# Reshaping a nanobody against a methyl-accepting chemotaxis protein

The nanobody covers a helical surface of a methyl-accepting chemotaxis protein from Alphaproteobacteria, where hydrophobic side chains lie among charged ones. All structures and binding changes here are computed predictions, not laboratory observations.

Target sequence: MLTCLALVAFNVASLGDIPKMATDLEAEARTLAAVSTFSPDFVSRIEAFSGDAQRLSTSLQNAGVGQDMPCIFQGIANDAQERAAEFTDADTQTEQDAAFMNLRVLMEDTVMLAPLAASAAADRADERNIALR

Starting nanobody: QVQLQESGGGLVQPGGSLRLSCAASGSIDENDRVGWYRQAPGKQREPVAISILRWFAVYAEPVKGRFTISRDNAQNKVYLQMNSLKPEDTAVYYCWLWSHETREESWGQGTQVTVSS

In silico complex, binder last:
């Protein structure tokens, strides 16, 4: 069972990393959205992206950033693993074309959503600075 | 070019509900983004609810838990269910679509929602 958790785990160190993690994920998504031809390392690049999205999801959860943000990036990580499997299983040109389309949609959606994580982390950091003063 | 037409706006008391509908002139693909924006008098247009990732919706903080976006791609319709309405929800509500194929956005003409005693 994947955890779109109601329970918040708080971690100060993870909060400071989130803006860069989000920016890096966005940049990776832009790169993957532009790919139109298969290469030997392409599946491993998608799987690395999935791992990065999972780490961002975990960091958001641990830092208590946004109630729905961890779930969004967990879903992106899961969908990215499905995208990788679609390329592994594609036997025809039609299946390959569909795999590229599905990947592009996921990556473009990630480009839209990743900045929300950075903004949410910045808001959370401001709250902590006010509270600690 | 997809054309969008909103309906369902009107005057409602605080705590009431409204359901907005948006009809599209062309097909809505499941990979398209659809959503609702609103503009209160003297303010900039702001996002309210956006359907993304096929299976997920992102909501503005003031409307979370009260508003629900849904889509019927077979009927080329997008809906916004608005519950527990507050006076600060008073605005013109615009239907929005972003086509994954053309990467172009389309806007409806807007429908007025007024929440007042």

Numbering is sequential along each chain and follows no antibody scheme. Each variant carries binder swaps made on the incumbent, the best design so far, and is compared with it.

## Asn31Asp/Leu53His/Arg103Lys

Binder Asn31 touches target Val105, Leu53 lies against target Ile76, Asp109 and Leu113, and Arg103 pairs with target Glu108. Should we expect these swaps to change binding?

Yes, much for the worse: no reliable pose is predicted. Polar histidine may suit its hydrophobic neighbours poorly, but the three effects cannot be separated.

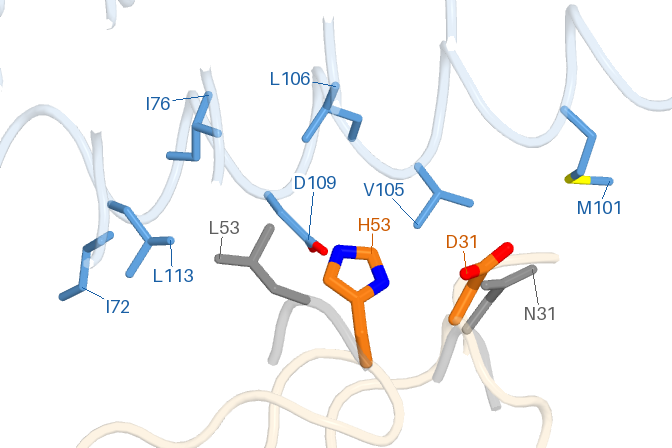
Leu53His/Asn31Asp overlaid on the earlier pose near target Ile76, Val105 and Leu113, with old side chains gray, new ones orange and target residues blue. The close-ups each come from a single predicted structure, whose polar contacts are dashed; some don't hold up in repeat predictions, and the text doesn't count them.

## Ile52Tyr

In CDR2, Ile52 nestles against target Asp109, Met112 and Leu113. Could tyrosine give a tighter hold?

No, the predicted hold is far looser, with no dependable placement. The ring is probably too bulky here.

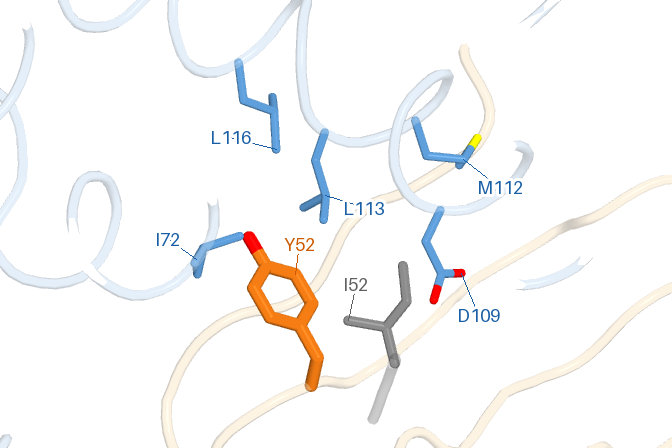
Ile52Tyr beside target Asp109, Met112 and Leu113.

## Leu53Tyr/Phe56Leu

Leu53 meets target Ile76 and Leu113, while Phe56, also in CDR2, covers target Asp68 and Ile72. How does this pair look for binding?

Poor: predicted binding deteriorates sharply, and the pose is uncertain. Crowding at 53, lost coverage at 56, or both could be responsible.

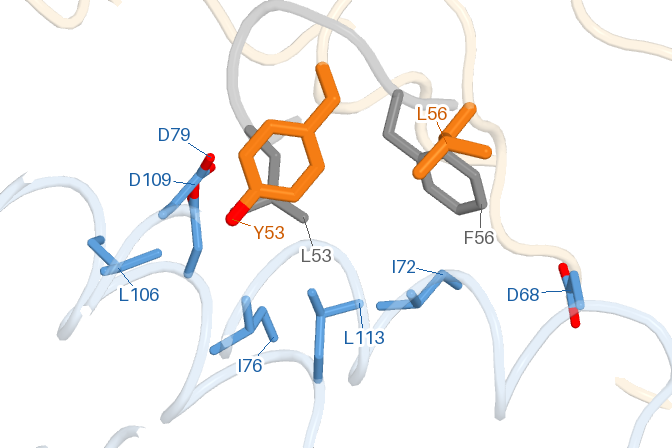
Leu53Tyr/Phe56Leu near target Asp68, Ile72 and Ile76.

## Leu53Phe

Besides its hydrophobic contacts, Leu53 hydrogen-bonds through its backbone to target Asp109. Is phenylalanine enhancing, neutral or detrimental for affinity?

Strongly detrimental in the prediction, which yields no convincing complex. Since phenylalanine is also hydrophobic, size or shape is the likely problem.

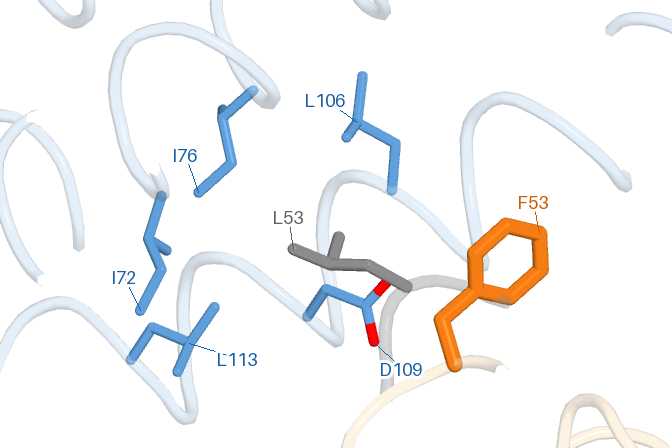
Leu53Phe among target Ile76, Asp109 and Leu113.

## Leu53Phe/Arg103Leu

Leu53 borders target Ile76, while Arg103 in CDR3 forms a salt bridge with target Glu108 close to the like-charged target Arg104. Stronger binder, weaker binder or no change?

A far weaker predicted binder, without a trustworthy pose. Any relief of repulsion apparently cannot offset the phenylalanine, and leucine cannot form the bridge.

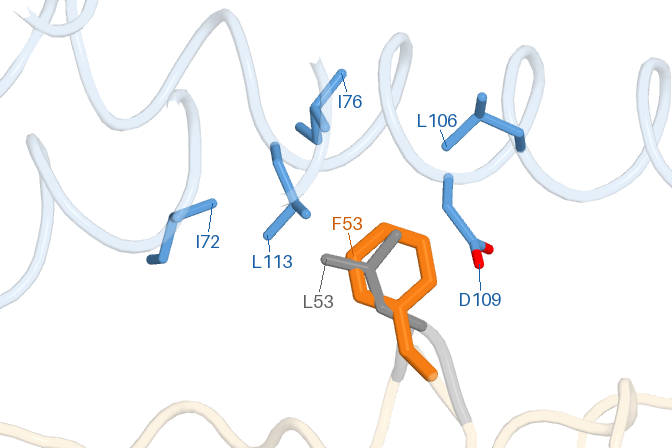
Leu53Phe overlaid on the earlier pose near target Ile76 and Leu113.

## Trp55Lys

Trp55 in CDR2 rests on target Gly75 and hydrogen-bonds to target Asp79. Should we expect lysine to leave binding intact?

No, predicted binding becomes much worse, and the placement is unresolved. Lysine could pair with the aspartate, but probably cannot replace a broad ring over the surface that glycine leaves open.

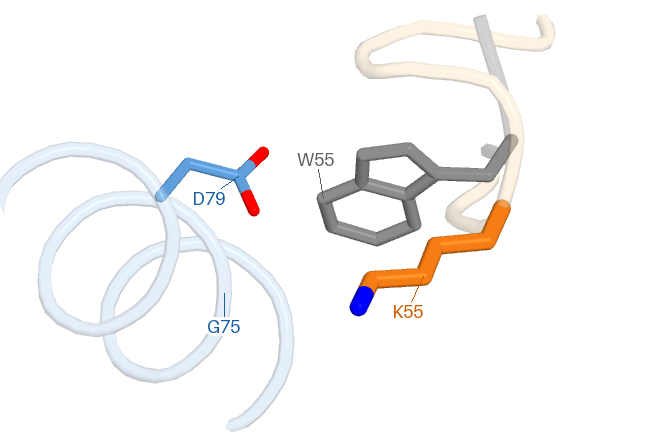
Trp55Lys beside target Gly75 and Asp79.

## Ile52Leu

Ile52 contacts target Asp109, Met112 and Leu113. Could its isomer leucine tighten the hold?

Yes, the predicted hold is tighter, and this variant becomes the incumbent. Leu52 gives up Met112 and the pose shifts. Binder Arg33 gains a salt bridge with target Glu108 and moves its hydrogen bond from that residue's backbone to target Val105's. Binder Pro47 reaches target Leu116, while Leu53 loses target Ile76 and its backbone bond. The benefit may come from this overall resettling.

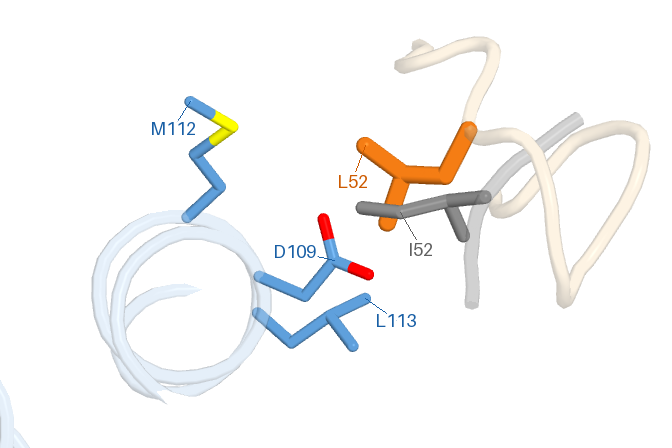
Ile52Leu against target Asp109, Met112 and Leu113.

## Trp98Arg

In the incumbent's CDR3, Trp98 hydrogen-bonds to target Glu108 and leans on it and on Met112. How does arginine look?

Poor: computed binding falls steeply, with no credible pose. Opposite charge seems an inadequate substitute for aromatic packing.

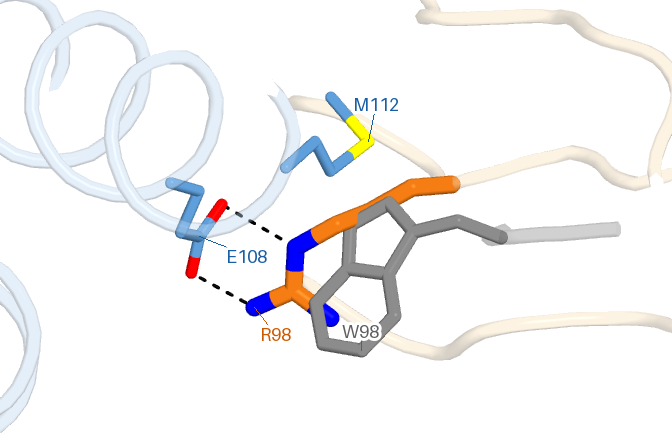
Trp98Arg beside target Glu108 and Met112.

## Asp29Thr/Asp32Asn/Leu52Ile

Asp29 and Asp32 in CDR1 make no lasting target contact, while Leu52 touches target Asp109 and Leu113. Is this combination enhancing, neutral or detrimental?

Greatly enhancing, by prediction, and all three swaps carry forward. Ile52 regains target Met112, and binder Asn31 picks up target Met101 and Val105. The pose shifts, Arg33 reverts to its original contacts, and Pro47 lets go.

This variant differs from the start only at 29 and 32, so that pair accounts for its advantage over the start. Direct contacts do not explain why, though shedding negative charge may help near an acidic surface.

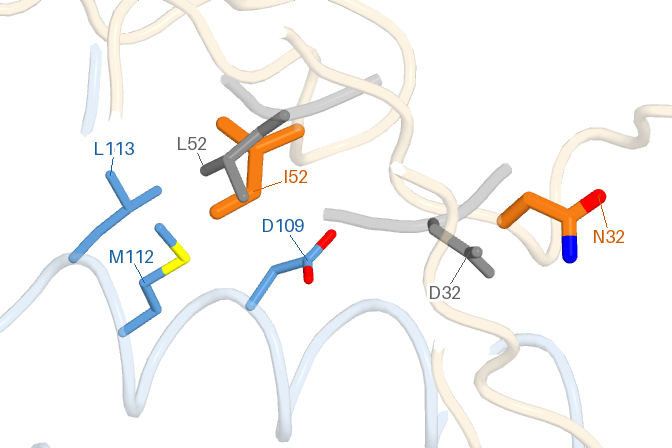
Leu52Ile/Asp32Asn with target Asp109, Met112 and Leu113.

## Phe56Val

Phe56 now rests against target Ile72. Does valine make a stronger binder, a weaker one or no difference?

A weaker one, as modelled. Valine still reaches Ile72, but binder Leu53 loses target Leu113, and binder Arg54 loses target Asn102 and Val105. The ring may help seat the whole loop.

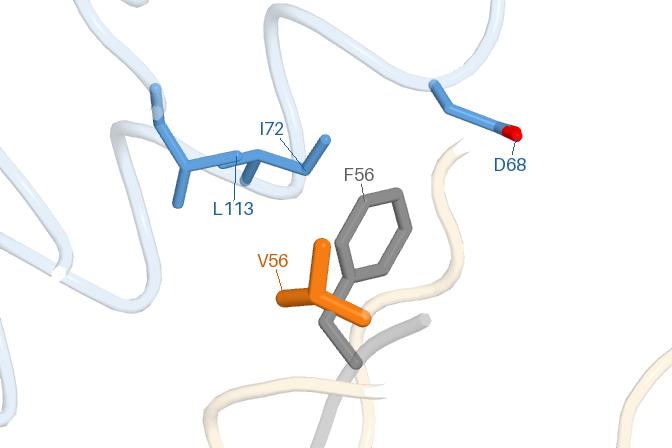
Phe56Val near target Asp68, Ile72 and Leu113.

## Ile52Val/Leu53Met/Glu101Asp

Ile52 and Leu53 share target Asp109 and Leu113, and Glu101 in CDR3 touches target Met101. Should we expect these conservative swaps to preserve binding?

No, the prediction is far worse. Met53 keeps leucine's contacts, but Val52 loses Asp109, and Asp101 only grazes target Met101 and Arg104. Binder Arg54 again loses its hydrogen bond and packing. Shorter reach may matter, although no single swap can be blamed.

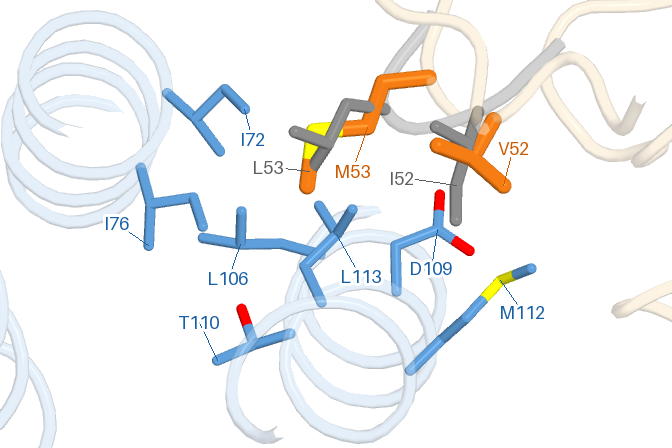
Leu53Met/Ile52Val among target Ile76, Asp109, Met112 and Leu113.

## Arg33Tyr/Arg54His/Phe56Val

Arg33 in CDR1 pairs with target Asp109 and engages Met112 and the Glu108 backbone. Arg54 hydrogen-bonds to target Asn102, and Phe56 covers target Ile72. Could these swaps tighten the hold?

No, the modelled hold is far looser, and no pose is reliable. Losing the salt bridge plausibly compounds the cost of Phe56Val.

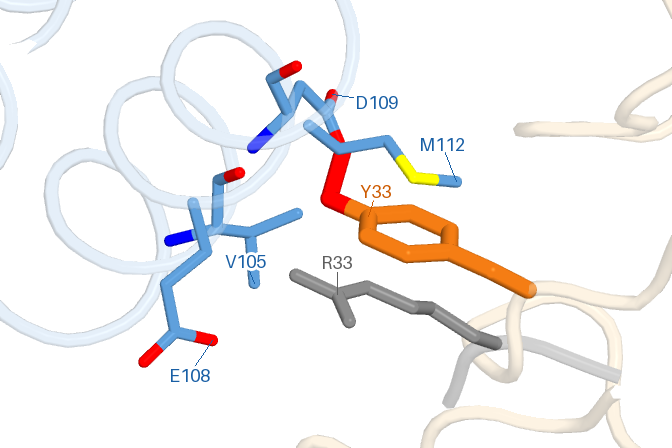
Arg33Tyr near target Glu108, Asp109 and Met112.

## Glu30Lys/Arg54Trp

Glu30 in CDR1 brushes target Val105. Arg54 engages target Asn102 and Val105, close to the like-charged target Arg83. How do these swaps look?

Poor: predicted binding declines. Lys30 only skims Asn102 and Val105, and Trp54 finds no steady partner, though binder Leu53 gains target Leu106. The lost arginine contacts are a plausible cause.

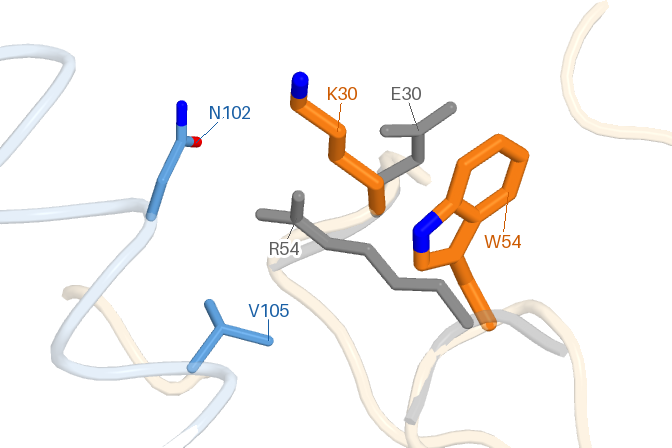
Arg54Trp/Glu30Lys near target Asn102 and Val105.

## Val58Leu/Trp98Tyr

Val58 in CDR2 scarcely reaches target Leu113 and Leu116, and Trp98 now only grazes target Glu108. Is the pair enhancing, neutral or detrimental?

Enhancing for predicted affinity, making this the incumbent. Leu58 settles against Leu116, while Tyr98 lies against Glu108 and hydrogen-bonds to it. Longer reach and a well-placed hydroxyl may both contribute.

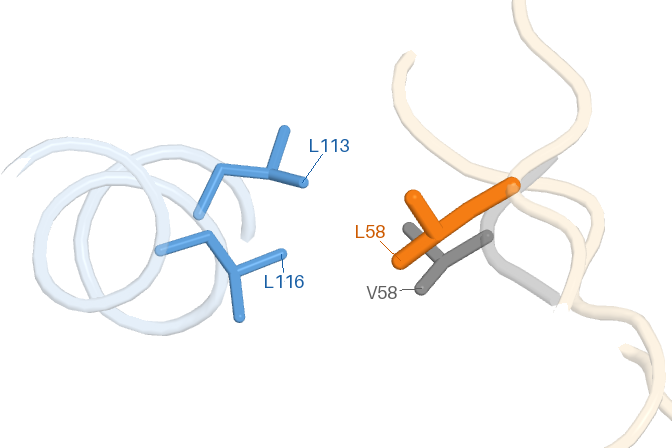
Val58Leu beside target Leu113 and Leu116.

## Asn31Val/Arg33Lys

Asn31 touches target Met101 and Val105, while Arg33 engages target Asp109, Met112 and the Glu108 backbone. Stronger binder, weaker binder or no change?

A weaker predicted binder. Val31 keeps both contacts, and Lys33 retains the salt bridge and packing. However, the backbone hydrogen bond disappears, and binder His100 stops resting on Glu108. Lysine probably cannot reproduce the bonding of arginine's forked tip, though valine may share the blame.

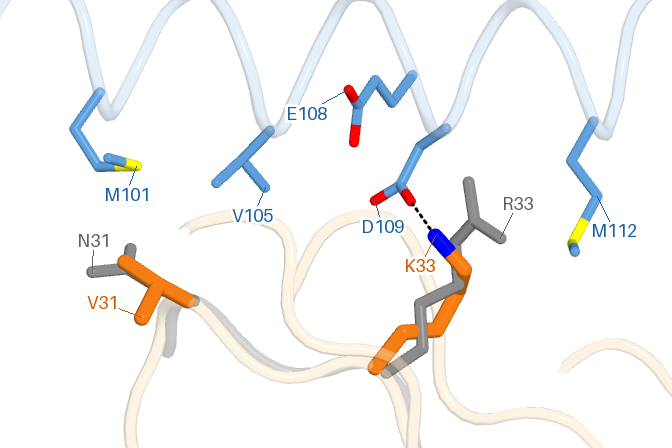
Arg33Lys/Asn31Val near target Val105, Glu108 and Asp109.

## What this target wants from a binder

The best design carries Asp29Thr/Asp32Asn/Val58Leu/Trp98Tyr and is predicted to bind far better than the start, with a confidently modelled interface.

Final sequence: QVQLQESGGGLVQPGGSLRLSCAASGSITENNRVGWYRQAPGKQREPVAISILRWFALYAEPVKGRFTISRDNAQNKVYLQMNSLKPEDTAVYYCWLYSHETREESWGQGTQVTVSS

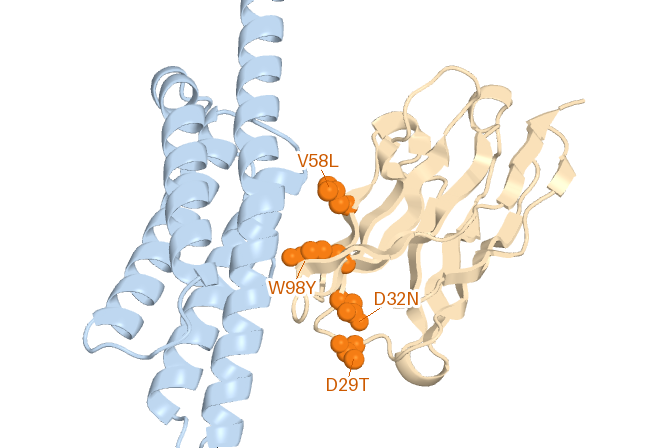
The final complex, with target pale blue, binder pale orange and side chains that differ from the start as orange spheres.

The predictions favor aliphatic side chains at binder 52 and 53, against target Ile76, Met112 and Leu113: isoleucine or leucine at 52, and leucine at 53. Beside them, they favor aromatic Trp55 and Phe56 over target Gly75 and Ile72.

For polar contacts, they favor keeping Arg33 at target Asp109 and Arg54 at target Asn102, although neither is swapped alone. They also favor two pairs: Leu58 with Tyr98, reaching target Leu116 and Glu108, and neutral residues at binder 29 and 32.

They argue against rings at 52 or 53, a small side chain at 56, and positive charges replacing the aromatics at 55 or 98, even with an acidic target residue nearby.